The target is a bacterial DNA-binding transcriptional regulator of the IscR family.

Target sequence: MEISTKFTVAVHVMTLLALNKDKELTSAYLAGSVNTNPVVIRRIMGQLKQADLILTKAGVAGAVLTRSPEDISLLAIYRAVIQQPTLFGMHQDTNLTCTVGATIQQALEGHLLAAQQAMEASLANVSLADIIASIHVLTNEKK

Starting antibody Fv, numbered sequentially along each chain: VH: QVQLVQSGAEVKKPGASVKVSCETSGYNFLESLISWVRQAPGHGLEWMGWIFVEYGIKNYAQKLQGRVTMTTDTSTSTAYMELRSLRSDDTAVYYCARRSVERFYYDYWGQGTLVTVSS VL: DIQMTQSPSSVSASVGDRVTITCRASQGIRHRLAWFQHKPGKAPKLLIYAAKRLQSGVPSRFSGSGSGTDFTLTISSLQPEDFATYYCQQSLFVPITFGQGTRLEIK

Every structure and binding effect described here is a computational prediction, not a measurement.

## Heavy-chain 57 and light-chain 53

What happens when heavy-chain I57->T in CDR-H2 is paired with light-chain R53->G in CDR-L2? The variant is expected to be a weaker binder than the starting design, which remains the incumbent.

Heavy-chain I57 rests against target Q117, while light-chain R53 hydrogen-bonds to target S68 and forms a salt bridge with E70. Threonine offers less nonpolar surface and glycine has no side chain, so either change could be costly. The variant cannot be placed reliably on the target.

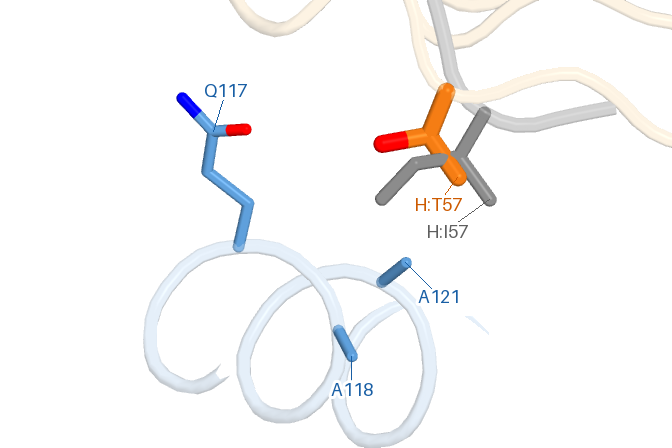
Heavy-chain I57->T near target Q117, A118 and A121, with the old side chain gray, the new one orange and target residues blue. In every panel, a dashed line is a polar contact in that particular model; the text counts only contacts that most of the models share.

## Heavy-chain 104

How does CDR-H3 respond to heavy-chain F104->P? A stronger binder is expected, and it becomes the incumbent.

Phenylalanine spreads across target S73 and A124 through S127, whereas proline leans only on S127. Light-chain Y49 gains a hydrogen bond to target D71, and heavy-chain R103 no longer sits near the like-charged target R67, although light-chain R30 loses its hold on target D130 and A133. Proline's constrained backbone may settle the loop in a way that outweighs the lost contacts.

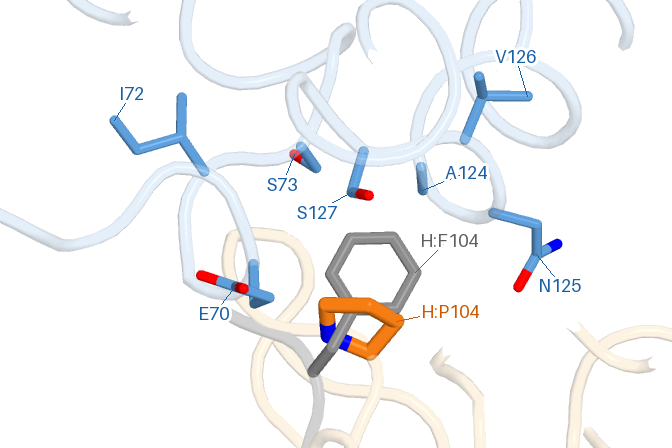
Heavy-chain F104->P beside target S73 and A124 through S127.

## Light-chain 32

Does the kind of positive charge matter, as in light-chain R32->K in CDR-L1? This variant is expected to be a much weaker binder, so arginine stays.

R32 forms a salt bridge with target D130, and with lysine no dependable complex emerges. Charge alone seems insufficient: arginine's longer reach and flat group of hydrogen-bond donors probably matter.

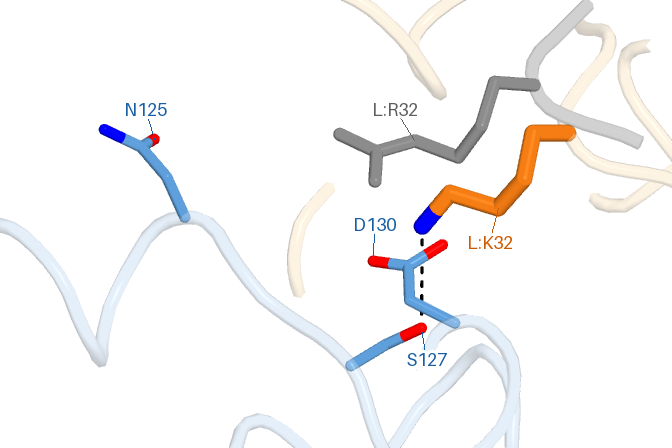
Light-chain R32->K beside target N125, S127 and D130.

## Heavy-chain 101 and 102

What do heavy-chain V101->I and E102->Y do together in CDR-H3? The result is expected to be a much stronger binder, and both changes carry forward.

Both positions keep their backbone hydrogen bonds to target S73, and isoleucine meets target L75 as valine does. Tyrosine gives up glutamate's salt bridge to target R67, but extends its packing from A76 to L75 and R79 and hydrogen-bonds to R79. A ring with a polar tip plausibly suits this partly nonpolar helix, though isoleucine may share the credit.

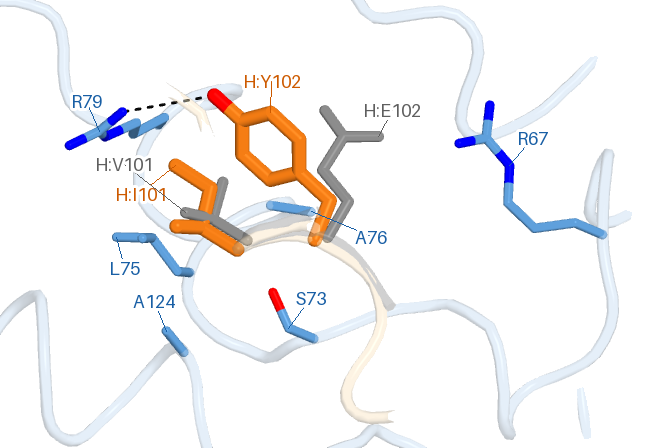
Heavy-chain V101->I and E102->Y near target R67, S73, L75, A76 and R79.

## Heavy-chain 55 and light-chain 49

What comes of heavy-chain Y55->W in CDR-H2 with light-chain Y49->V in the framework? The expectation is a far weaker binder, and the incumbent stands.

Heavy-chain Y55 hydrogen-bonds to target R79 and E120 while lying against Q117 and E120. Light-chain Y49 both touches and hydrogen-bonds to target D71. The variant's placement is uncertain, but neither replacement has tyrosine's hydroxyl, a possible reason for the loss.

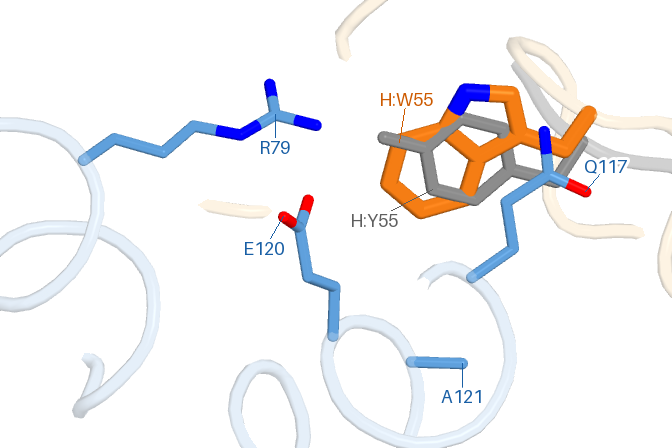
Heavy-chain Y55->W among target R79, Q117, E120 and A121.

## CDR-H3 and two light-chain loops

How do heavy-chain Y102->K and P104->G fare alongside light-chain R32->K and R53->H? Together they are expected to make a much weaker binder, and none is kept.

In the incumbent, heavy-chain Y102 covers target L75, A76 and R79, and heavy-chain P104 only grazes the surface. Light-chain R32 holds target N125 and D130, and light-chain R53 meets target S68 and E70. No trustworthy arrangement is found for the variant. R32->K is damaging alone and may suffice to explain this, so the other changes cannot be judged.

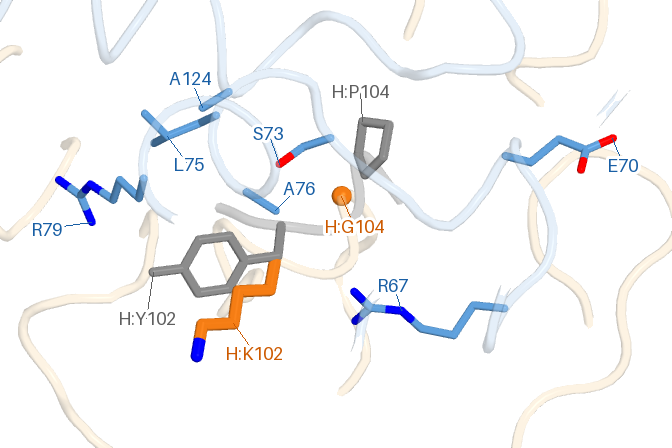
Heavy-chain Y102->K and P104->G near target E70, S73, L75, R79 and A124.

## Heavy-chain 52 and 55

What if CDR-H2 takes heavy-chain F52->D and Y55->F? A far weaker binder is expected, leaving the incumbent in place.

F52 sits on the nonpolar target residues L75 and A121, where burying aspartate's charge would probably be costly. Phenylalanine at 55 lacks the hydroxyl for bonding to target R79 and E120. Without a reliable model of the new complex, both explanations remain tentative.

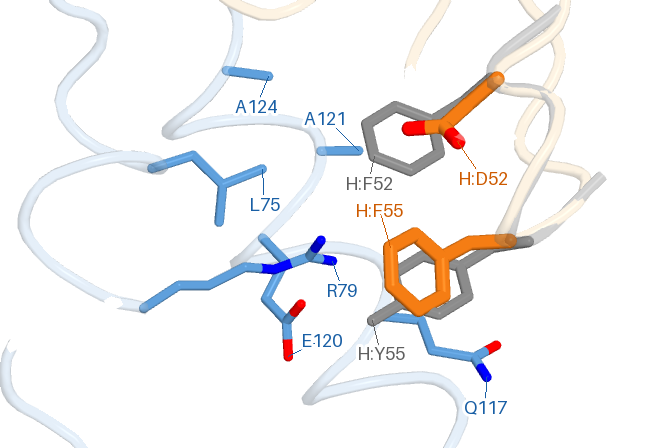
Heavy-chain F52->D and Y55->F, laid onto the incumbent's pose, near target L75, R79, E120 and A121.

## Heavy-chain 52 and 102

Where does heavy-chain F52->W lead when joined by the reversion Y102->E? It leads to what is expected to be a much weaker binder, and both changes are dropped.

The new contacts cannot be determined. The reversion removes the ring lying along target L75, A76 and R79, and tryptophan may crowd phenylalanine's site at target L75 and A121. Earlier designs dock with glutamate at 102, which casts some suspicion on tryptophan.

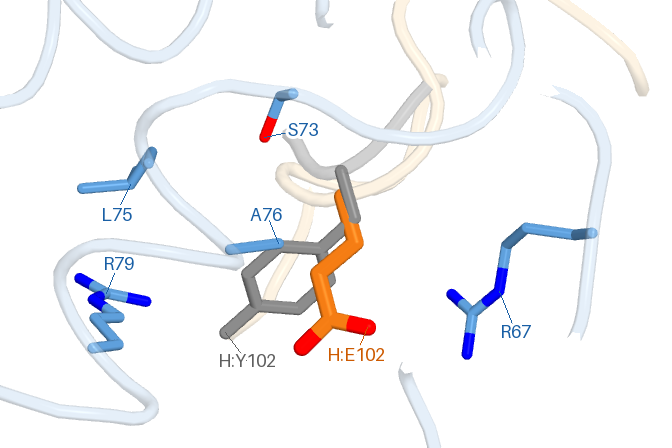
Heavy-chain Y102->E near target R67, S73, L75, A76 and R79.

## Across CDR-H2 and CDR-H3

What is the combined effect of heavy-chain F52->L, Y55->L, Y102->F and R103->Q? The variant is expected to be a far weaker binder and is set aside.

The leucines replace rings that cover target L75, Q117, E120 and A121. Phenylalanine cannot supply Y102's side-chain hydrogen bond to target R79, nor glutamine R103's salt bridge to target D71. No convincing complex forms in the prediction, and any of these losses could contribute.

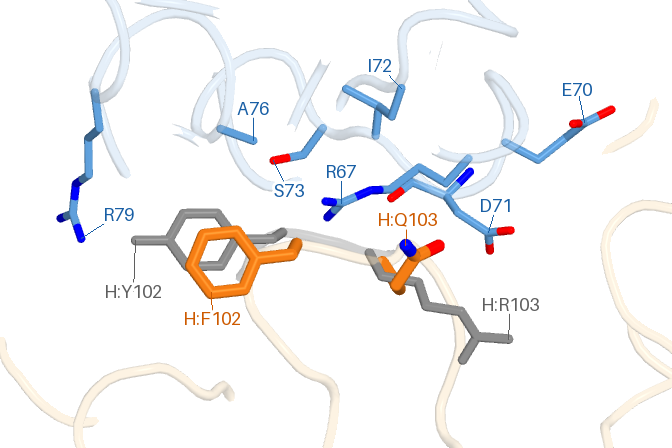
Heavy-chain Y102->F and R103->Q, overlaid on the incumbent's pose, near target R67, D71, A76 and R79.

## Heavy-chain 57 and 99

How do heavy-chain I57->L in CDR-H2 and R99->Q in CDR-H3 compare with the incumbent? The variant is expected to bind about as well, so the incumbent stays.

Leucine only brushes target Q117, A118 and A121, where isoleucine rests on Q117. Glutamine keeps arginine's hydrogen bond to target N125 but loses the one to the A124 backbone. Heavy-chain P104 gains contact with target N125 and heavy-chain Y105 bonds to the target E70 backbone, while heavy-chain Y102 lets go of target L75 and R79. Gains and losses appear to cancel.

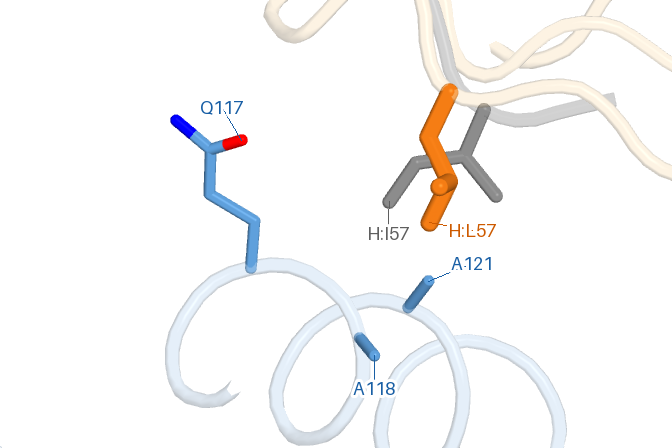
Heavy-chain I57->L beside target Q117, A118 and A121.

## The heavy-chain loops and CDR-L1

What follows from heavy-chain L33->P, F52->H and I101->F with light-chain R30->M? A much weaker binder is expected, and nothing carries forward.

Heavy-chain L33, in CDR-H1, only skims target N125, and light-chain R30 lies loosely by target D130, A133 and S134. Heavy-chain F52 and I101 both press on target L75, where polar histidine or bulky phenylalanine might fit poorly. Proline could also distort CDR-H1, but the variant's position is too uncertain to tell.

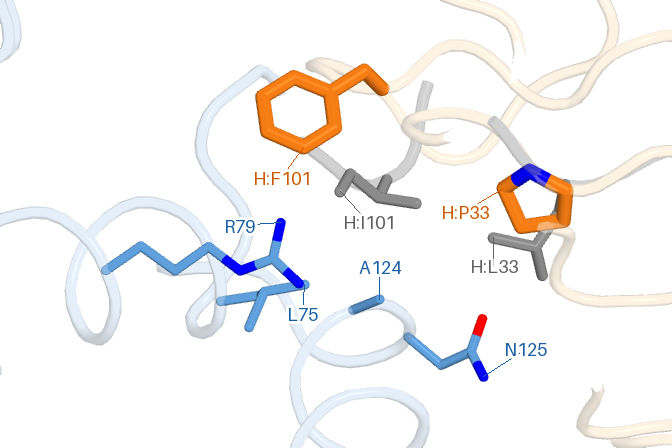
Heavy-chain I101->F and L33->P, superposed on the incumbent's pose, near target L75, R79, A124 and N125.

## The heavy-chain loops and CDR-L2

What happens when heavy-chain I57->L and R99->Q return with heavy-chain L33->F and light-chain R53->T? This variant is expected to be a stronger binder and becomes the incumbent.

Heavy-chain F33 reaches target A121 and A124, whose small side chains leave room for a ring. Light-chain T53 trades arginine's hydrogen bond to target S68 for one to E70. Heavy-chain L57 and Q99 maintain contact with target Q117 and N125, respectively, although heavy-chain F52 and Y102 leave target L75. Since the returning pair is neutral by itself, the gain probably involves F33, T53 or both.

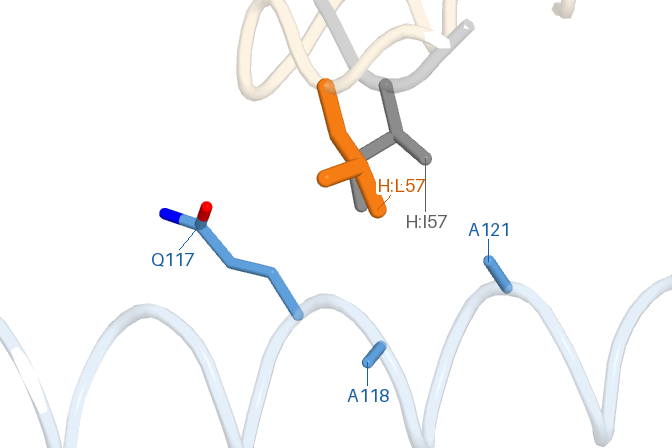
Heavy-chain I57->L with target Q117, A118 and A121.

## Heavy-chain 57 and light-chain 49

What do the smaller residues of heavy-chain L57->G and light-chain Y49->T bring? The expected result is a weaker binder, so neither is adopted.

Glycine retains little of leucine's contact with target Q117. Threonine loses tyrosine's packing and hydrogen bond at target D71 and scarcely reaches E70. Heavy-chain Y105 also releases target E70, and heavy-chain Y55 loses its bond to target R79, suggesting that the larger side chains help position other residues.

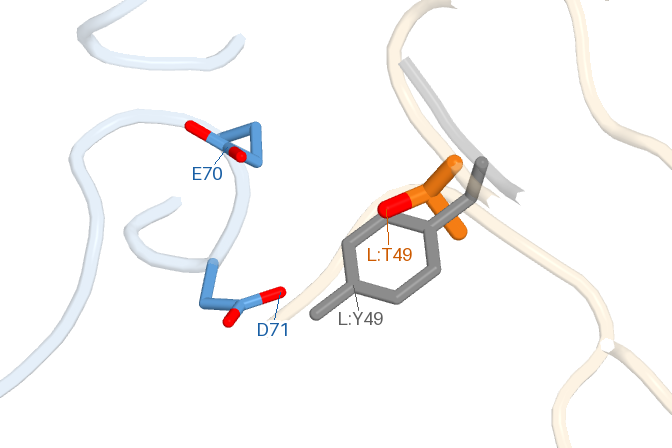
Light-chain Y49->T beside target E70 and D71.

## Light-chain 96

How does CDR-L3 take light-chain I96->W? The variant is expected to be a weaker binder than the incumbent, and isoleucine stays.

Isoleucine has no consistent contact with the target, and tryptophan merely grazes target N125, while heavy-chain Y105 loses its bond to the target E70 backbone. The large ring may nudge CDR-H3 while adding little itself.

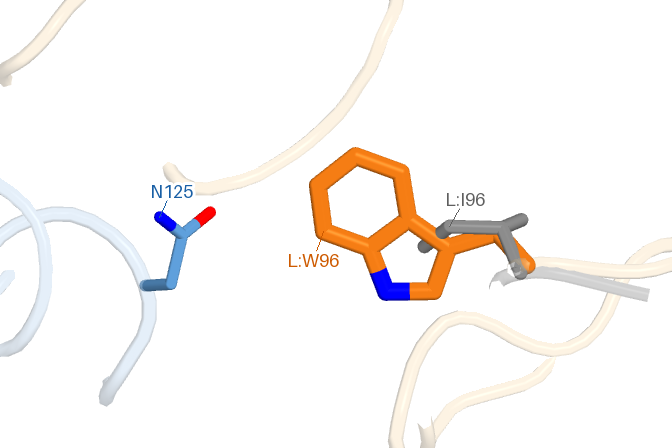
Light-chain I96->W near target N125.

## What the target wants

The best design carries heavy-chain L33->F, I57->L, R99->Q, V101->I, E102->Y and F104->P, plus light-chain R53->T. It is expected to be a much stronger binder than the start, with moderate confidence in its modelled interface.

Final sequence: VH: QVQLVQSGAEVKKPGASVKVSCETSGYNFLESFISWVRQAPGHGLEWMGWIFVEYGLKNYAQKLQGRVTMTTDTSTSTAYMELRSLRSDDTAVYYCARQSIYRPYYDYWGQGTLVTVSS VL: DIQMTQSPSSVSASVGDRVTITCRASQGIRHRLAWFQHKPGKAPKLLIYAAKTLQSGVPSRFSGSGSGTDFTLTISSLQPEDFATYYCQQSLFVPITFGQGTRLEIK

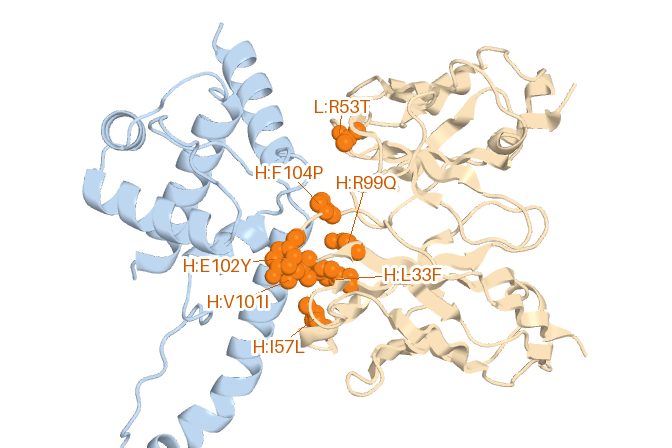
The final complex, with the target pale blue, the binder pale orange and side chains that differ from the start as orange spheres.

Along the target helix from Q117 to A124, the predictions favor aromatic and nonpolar residues: heavy-chain F33, F52, L57 and Y55, whose hydroxyl can link target R79 and E120. In CDR-H3 they favor I101 and Y102, with backbone bonds to target S73, and proline at 104.

The target's acidic patches call for charged or hydrogen-bonding partners: light-chain R32 for target D130, heavy-chain R103 and light-chain Y49 for target D71, and heavy-chain Y105 and light-chain T53 for target E70.

The predictions argue most directly against lysine at light-chain 32 and tryptophan at light-chain 96. Replacing heavy-chain F52 or Y55, or light-chain Y49, also looks risky, though that evidence comes only from combined changes.